# Nanobody design against a Chloroflexota four-helix bundle

The target was a four-helix bundle protein from an unclassified Chloroflexota bacterium, possibly one domain of a larger protein. The site spanned two helical stretches and an exposed tyrosine in the loop between them. Every structure and outcome described here was computed rather than measured.

Target sequence: MPFRFEGLEIWHKAREFSAHIYEVTAKFPQHELYGLANQMNRASNAVALLIAEGAGLDTNALFNHRLGLAVGETFEVVSGSFLALDRKYLTAEKQAEIYEWGDELARKINAFRNTLR

Starting nanobody: QVQLVESGGRLVQTGGSLRLSCAASGDTSSIYLMGWFRQAPGKEREFVAAIYFIIDKLYYADSVAGRFTISRDNAKNTVALQMNSLKPEDTAIYYCAAALLTYSSRDDIYWGQGTQVTVSS

The two are predicted to dock like this:
Amino acid sequence: MPFRFEGLEIWHKAREFSAHIYEVTAKFPQHELYGLANQMNRASNAVALLIAEGAGLDTNALFNHRLGLAVGETFEVVSGSFLALDRKYLTAEKQAEIYEWGDELARKINAFRNTLR
Amino acid sequence: QVQLVESGGRLVQTGGSLRLSCAASGDTSSIYLMGWFRQAPGKEREFVAAIYFIIDKLYYADSVAGRFTISRDNAKNTVALQMNSLKPEDTAIYYCAAALLTYSSRDDIYWGQGTQVTVSS
């Protein structure tokens, strides 16, 4: 039997988002590998992990709370992309791309949360 | 909680080779990045090499590129640093560092105690 989270579109979208962030941060300067790159990578993975964890909880209220935390982690990634832009680690075009991916992911997570009411 | 233990540091001659190992224990399934830093007396800690586990990408400081090779050993939670063509300026304490997938930003990087490498003239 597959795990409940494997059937969730938002979990698959979070995995895609995280994979993309890891590719972006891999191009950051080496001195950021344990700094800003690590911060963004960690936050991007946390989105998928929180969705999967929430799907295993006993109630929709508990699940919804974890999904709210996942939205917060999505915001952290987007915020990090602005910091990376300020430091010229990526182009404005790449930052805008991350911004749009994060916005779409957060909207999809919040839309799913509405189904838990 | 993750603990990192380095091994293999010793005295070697200029031009020699040395292999360092770092073993991670504890909750190691969340590690996505492992690597090496070094610190010579009176200097700041500097990056040496690292592996991103997710995409298997390797990173090397310019000062060691072509001479050092970072690799995973048979367990995902163990990495090695093969150090060839050693120079006196490679003399330092070598520290293993690991970054973890956590919900908290405060405790997502762990360091070992270090292993001394000394390269004699």
């Amino acid at each position: 039997m597959p795990f409940r989270f494997e059937g969730l579109e938002i979990w698959h979208k979070a995995r895609e988002f995280s994979a993309h962030i890891y590719e972006v941060t891999a191009k950051f300067p080496q001195h950021e590998l344990y700094g800003l790159a690590n911060q963004m990578n960690r936050a991007s993975n946390a989105v998928a992990l929180l969705i999967a964890e929430g799907a295993g909880l006993d109630t929709n209220a508990l699940f919804n709370h974890r999904l709210g935390l996942a939205v917060g982690e999505t915001f952290e990634v987007v915020s990090g992309s602005f910091l990376a832009l300020d430091r010229k680690y990526l182009t404005a075009e790449k930052q805008a791309e991350i911004y749009e991916w994060g916005d779409e992911l957060a909207r999809k997570i919040n839309a799913f949360r509405n189904t838990l009411r | 909680q993750v603990q990192l233990v380095e091994s293999g540091g010793r005295l070697v001659q200029t031009g020699g080779s040395l292999r360092l190992s770092c073993a991670a224990s504890g909750d190691t399934s969340s590690i996505y990045l492992m690597g090496w830093f070094r610190q010579a007396p009176g200097k700041e800690r500097e990056f040496v090499a690292a592996i991103y586990f997710i995409i298997d990408k390797l990173y090397y400081a310019d000062s060691v590129a072509g001479r050092f090779t970072i690799s995973r050993d048979n367990a995902k939670n163990t990495v090695a640093l093969q150090m060839n063509s050693l120079k006196p300026e490679d003399t330092a304490i070598y520290y293993c560092a690991a970054a973890l997938l956590t919900y908290s930003s405060r405790d997502d990087i762990y360091w070992g105690q270090g292993t001394q490498v000394t390269v004699s003239s």

Residues are numbered sequentially along each chain, not by an antibody scheme. In the starting model, target Tyr34 was surrounded by binder Leu33, Phe37, Ala97, Ala99 and Ile109, with hydrogen bonds to the backbone of binder Gly35 and Ala97. CDR1 and CDR2 met target Tyr22, while CDR3 ran along the helix bearing target Arg42.

All mutations were in the binder. Each mutant was made from, and compared with, the best design so far, called the reference.

## The patch around target Tyr22 and Asn41

Tyr52Asn, in CDR2, was predicted to destabilize the complex. The tyrosine had rested against target Tyr22 and Leu33 and hydrogen-bonded to target Asn41. The much shorter asparagine probably could not span that space, although the mutant gave no reliable pose to confirm this.

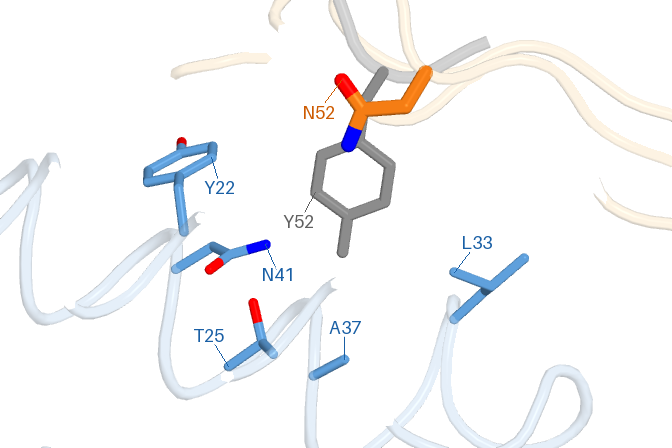
Tyr52Asn near target Tyr22, Leu33 and Asn41, with the old side chain gray, the new one orange and target residues blue. The close-ups each come from a single predicted structure, whose polar contacts are dashed; the description keeps to bonds found in a majority of the models.

Tyr32Phe/Leu101Thr brought a predicted loss. In CDR1, binder Tyr32 had touched target Tyr22 and Asn41 and hydrogen-bonded to Asn38; in CDR3, binder Leu101 had leaned on target Asn45. The pair removed a hydroxyl at one position and nonpolar bulk at the other. The binding mode became uncertain, and neither mutation could be blamed individually.

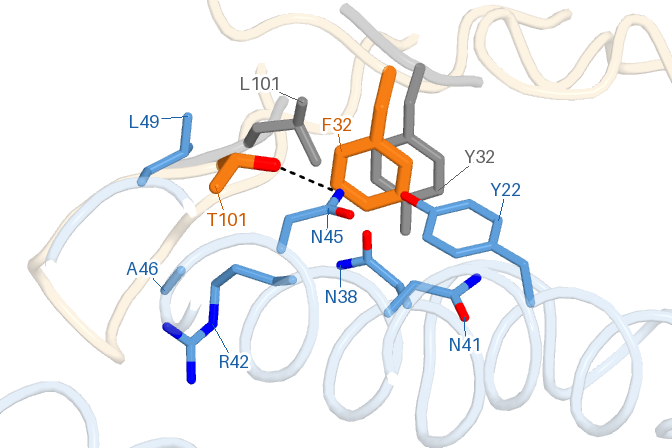
Tyr32Phe/Leu101Thr beside target Tyr22, Asn38, Asn41 and Asn45.

## CDR3 along the helix bearing target Arg42

Leu100Ser came out as a predicted loss. The leucine had made no consistent contact with the target, and the serine mutant could not be placed with confidence, so contacts did not explain the result.

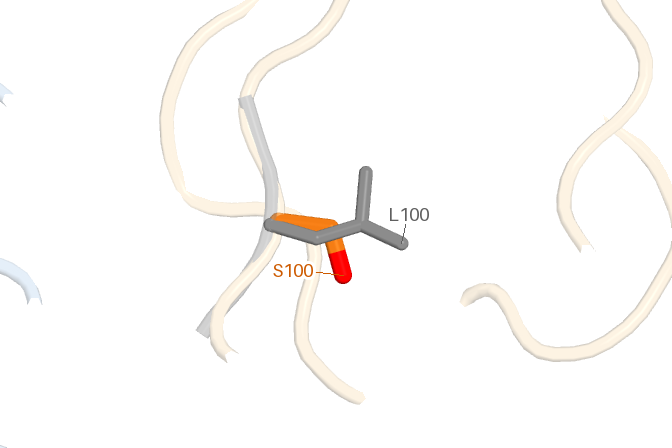
Leu100Ser laid onto the reference pose, with no target residue close enough to draw.

Ser104Arg was predicted to destabilize the complex. The serine had only grazed target Arg42. A long, positive side chain near that arginine might have been repelled, but no dependable pose supported the inference.

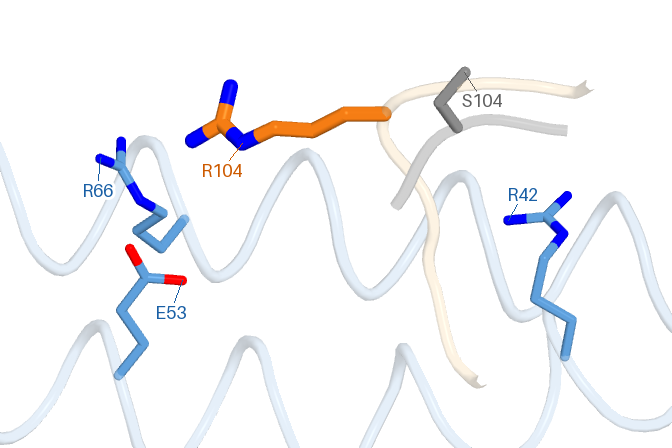
Ser104Arg laid onto the reference pose near target Arg42, Glu53 and Arg66.

For Tyr103Phe/Ser105Leu, the prediction was a loss. Binder Tyr103 had lain against target Ala46, Leu49 and Leu50, hydrogen-bonding to Glu53 and, through its backbone, to Arg42. Binder Ser105 had just brushed that arginine. Removing the hydroxyl or adding leucine's bulk could each have mattered, and the mutant's placement was uncertain. The starting design remained the reference.

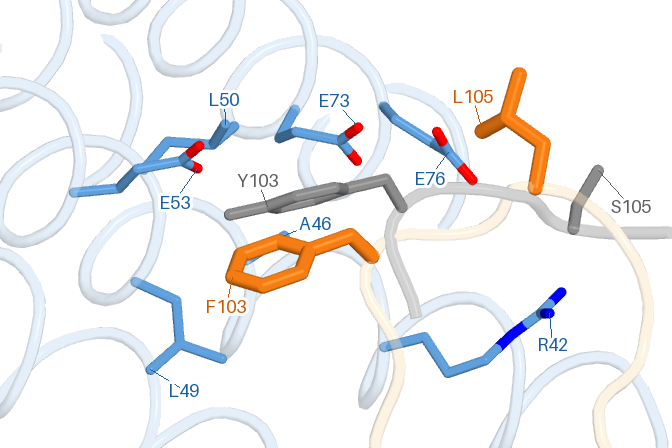
Tyr103Phe/Ser105Leu with target Arg42, Ala46, Leu49, Leu50 and Glu53.

## CDR1 and CDR2 across the two helices

Tyr52Asn/Ile55Val was predicted to stabilize the complex and became the reference. Binder Asn52 kept none of the tyrosine's contacts steadily. Binder Val55, however, settled against target Glu23 and Ala26, where isoleucine had only skimmed Tyr22 and Ala26. Binder Tyr32 gained a hydrogen bond to target Asn41, the former partner of binder Tyr52, and binder Asp108 gained one to target Asn38.

Because Tyr52Asn alone had been a predicted loss, valine made the difference in this background, perhaps by letting CDR2 sit closer to the helix. Ile55Val was never tried alone.

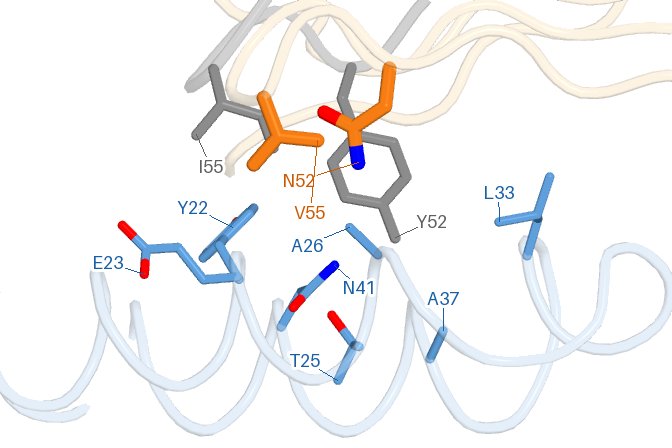
Tyr52Asn/Ile55Val facing target Tyr22, Glu23, Ala26, Leu33 and Asn41.

Tyr32Phe, now by itself, produced a large predicted loss. In the reference, this tyrosine lay against target Tyr22 and hydrogen-bonded to both Asn38 and Asn41. Phenylalanine kept the ring but lacked the hydroxyl, and no convincing pose emerged. This suggested that polar bonding to the asparagines mattered and that a ring alone was insufficient.

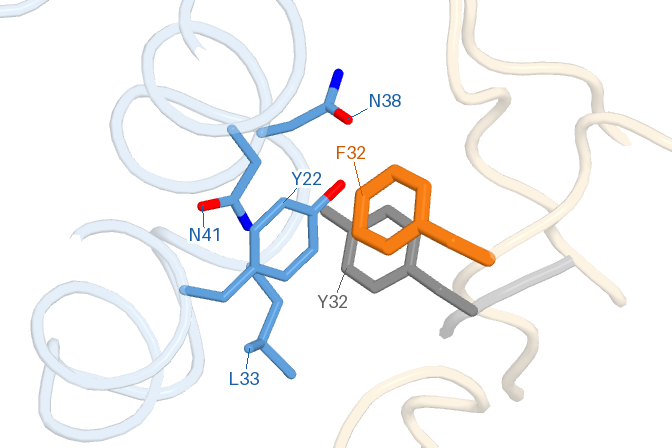
Tyr32Phe near target Tyr22, Asn38 and Asn41.

Tyr32Phe/Ala99Gly was predicted to destabilize the complex strongly. Besides the hydroxyl, it removed the CDR3 methyl group that had touched target Tyr34, and the docking was unresolved. Since Tyr32Phe alone had a similar outcome, the glycine's effect remained unknown.

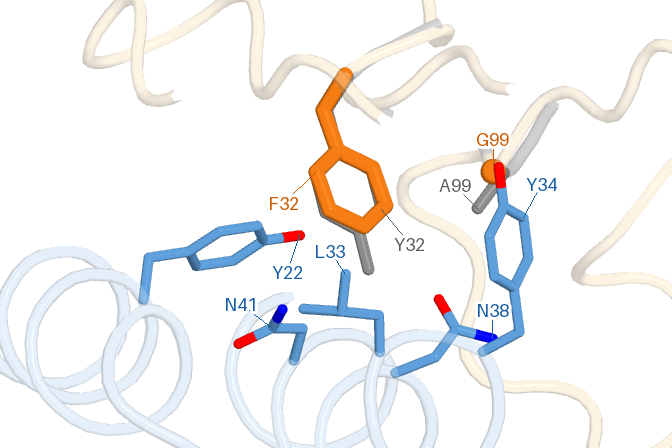
Tyr32Phe/Ala99Gly laid onto the reference pose, with target Tyr22, Tyr34, Asn38 and Asn41.

Tyr32His left predicted stability essentially unchanged. Histidine retained the hydrogen bond to target Asn38 and formed one to Tyr22, but lost the bond to Asn41. Elsewhere, binder Val55 reached target Tyr22, binder Leu101 shifted from target Tyr22 to Asn45, and the backbone of binder Thr102 bonded to target Arg42. Binder Tyr59 lost its bond to target Ala26. A ring able to hydrogen-bond apparently could stand in for tyrosine, but the reference kept Tyr32.

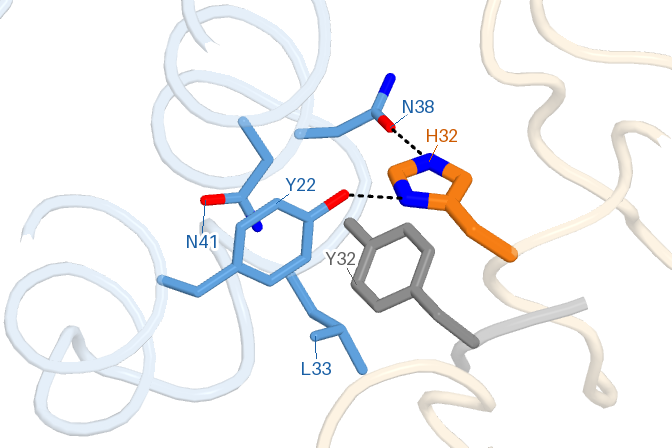
Tyr32His among target Tyr22, Asn38 and Asn41.

Tyr59Leu, in CDR2, led to a large predicted loss. The tyrosine had hydrogen-bonded to the backbone of target Ala26 while resting on target Leu33. Leucine offered a nonpolar surface but no side-chain hydrogen bond, a plausible reason why the model found no settled arrangement.

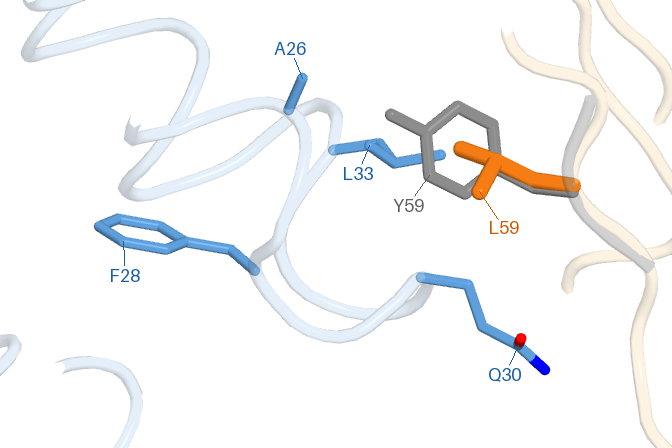
Tyr59Leu laid onto the reference pose near target Ala26, Gln30 and Leu33.

Tyr32Arg was predicted to destabilize the complex severely. No trustworthy pose replaced the tyrosine's contacts with target Tyr22, Asn38 and Asn41. Arginine can donate hydrogen bonds, but its length, flexibility and charge may have suited this spot poorly, particularly with target Arg42 nearby.

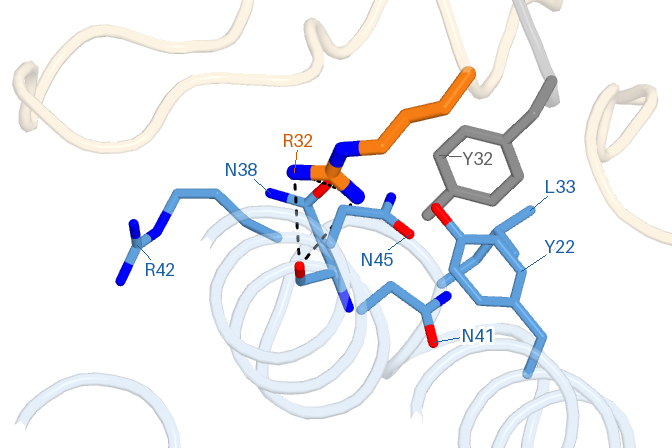
Tyr32Arg near target Tyr22, Asn38, Asn41 and Arg42.

Tyr32Gly/Ile54Val gave a predicted loss. Glycine held none of the tyrosine's contacts steadily, whereas binder Val54 touched target Tyr22 as isoleucine had. Binder Val55 also reached that ring, and binder Leu101 left it. Binder Asp108 exchanged its hydrogen bond to target Asn38 for a salt bridge with Arg42. The missing tyrosine was the likelier cause, though the mutations were not separated.

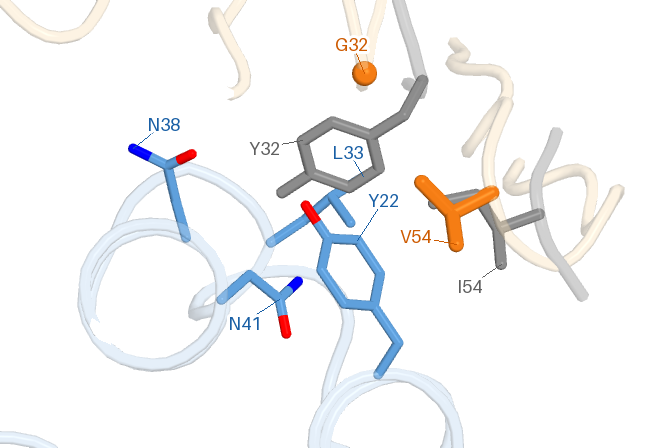
Tyr32Gly/Ile54Val with target Tyr22, Asn38 and Asn41.

With Tyr32Ala, the predicted loss was large. A methyl group could neither bond to target Asn38 and Asn41 nor offer a ring to target Tyr22, and the nanobody's position became uncertain. The contacts did not explain why this fared worse than the glycine double mutant.

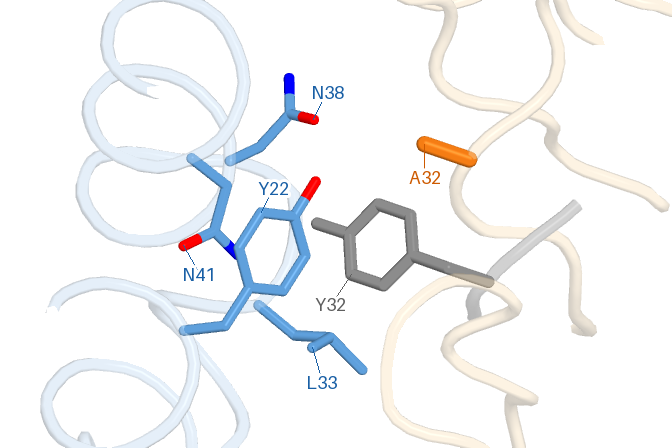
Tyr32Ala opposite target Tyr22, Asn38 and Asn41.

Tyr59Lys was predicted to destabilize the complex sharply. Lysine could in principle have bonded to the backbone of target Ala26, but it lacked the flat ring that had covered target Leu33, and no credible pose was found. Together with the leucine mutant, this suggested that the position needed both a ring and a well-placed polar tip.

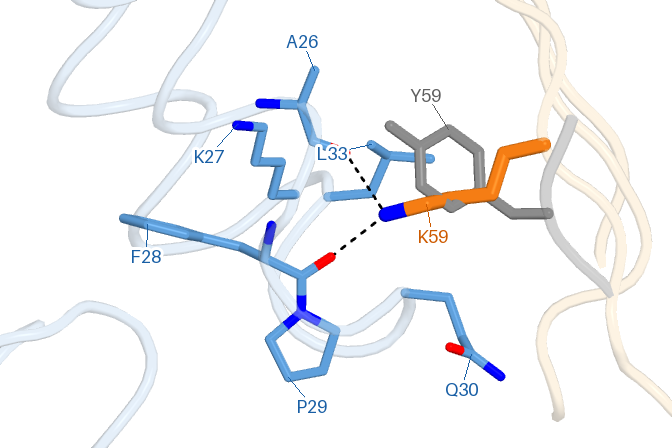
Tyr59Lys laid onto the reference pose beside target Ala26, Lys27, Gln30 and Leu33.

## CDR3 and CDR2 on either side of the target loop

Ala99Pro delivered a large predicted gain and became the reference. Alanine had touched only target Tyr34; proline kept that contact and extended to target Asn38, while binder Asp108 lost its hydrogen bond to that asparagine. Proline rings pack well against aromatic side chains and restrict the backbone, so better filling and a stiffer CDR3 were both plausible contributions.

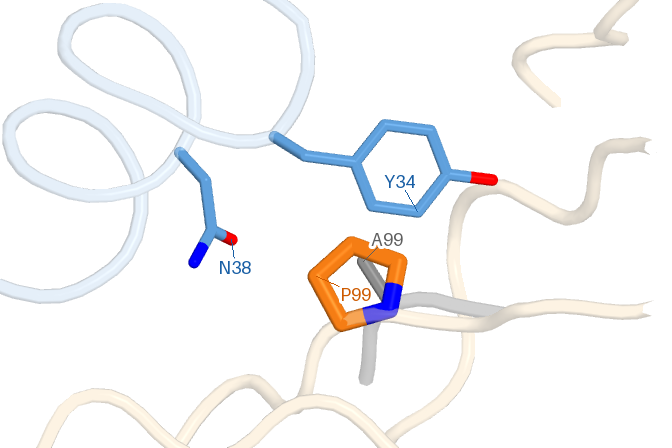
Ala99Pro against target Tyr34 and Asn38.

Val55Ile, a return to the starting residue, caused a large predicted loss. In this reference, valine sat against target Tyr22 and Glu23; with one more carbon, the pose was no longer well defined. Isoleucine had been accommodated alongside binder Tyr52 but fared poorly in both mutants pairing it with Asn52, suggesting a tighter fit once position 52 was small.

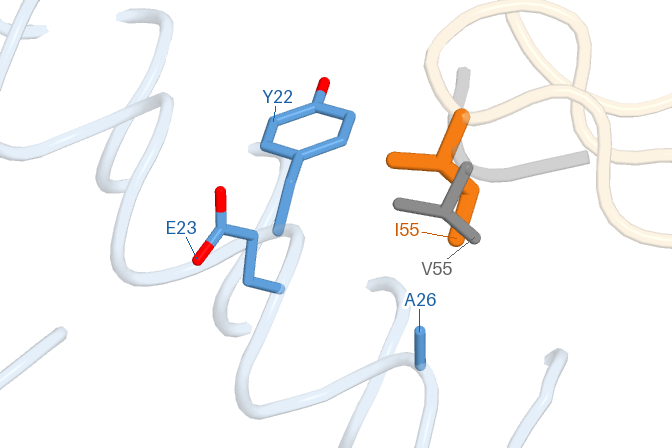
Val55Ile next to target Tyr22, Glu23 and Ala26.

Leu100Ser, tried in this newer background, was predicted to stabilize the complex and was carried forward. Leucine had made only glancing contact with target Asn38 and Arg42. With serine, the backbone at this position hydrogen-bonded to target Asn38, while binder Tyr103 lost contact with target Leu50. The same mutation had been a predicted loss in the starting design. Neighboring Pro99 may have positioned the backbone for the new bond, although the CDR2 mutations also distinguished the two backgrounds.

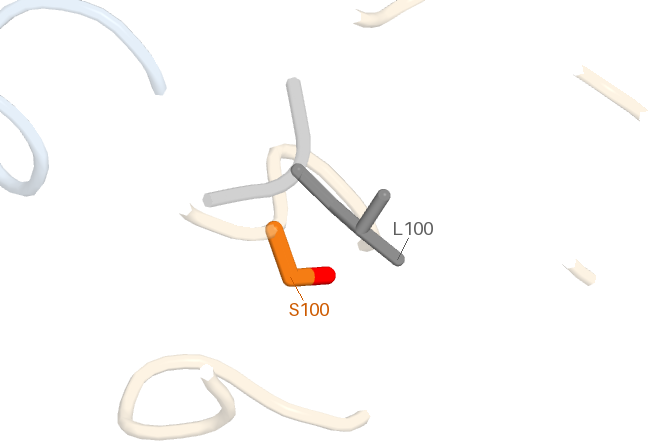
Leu100Ser, with no target residue near enough to be drawn.

## The whole interface

The best design carried Tyr52Asn/Ile55Val/Ala99Pro/Leu100Ser. It had a confidently modelled interface and showed a large predicted gain over the start.

Final nanobody: QVQLVESGGRLVQTGGSLRLSCAASGDTSSIYLMGWFRQAPGKEREFVAAINFIVDKLYYADSVAGRFTISRDNAKNTVALQMNSLKPEDTAIYYCAAPSLTYSSRDDIYWGQGTQVTVSS

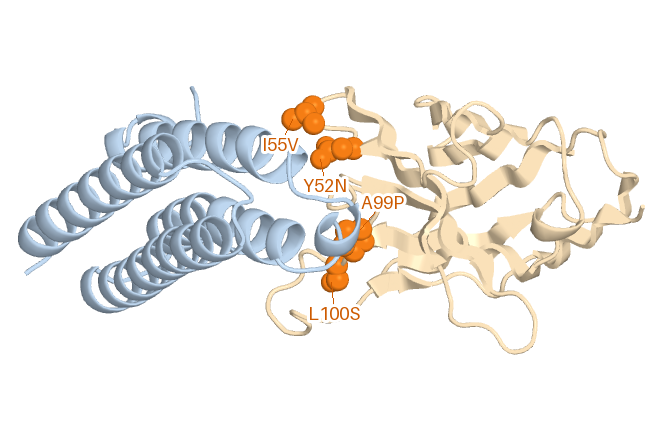
The final complex, with the target pale blue, the binder pale orange and side chains that differ from the start shown as orange spheres.

The predictions favored enclosing target Tyr34 with nonpolar side chains: binder Leu33, Phe37, Ala97, Ile109 and Pro99, the last clearly preferred to alanine. Backbone hydrogen bonds from binder Gly35 and Ala97 completed that pocket. Binder Phe47 and the backbone of Tyr60 held target Gln30, and binder Lys57 bonded to the backbone of target Ala26, though these positions were never varied.

Around target Tyr22, Asn38 and Asn41, the models favored a hydrogen-bonding ring at binder position 32, either tyrosine or histidine. Near target Ala26 and Leu33, they favored tyrosine at binder position 59. Compact residues worked in combination: Val55 with Asn52, and Ser100 once those and Pro99 were present.

The predictions argued against phenylalanine, arginine or very small residues at binder position 32, leucine or lysine at 59, isoleucine at 55 alongside Asn52, and arginine at 104. They also favored retesting a mutation after its surroundings had changed.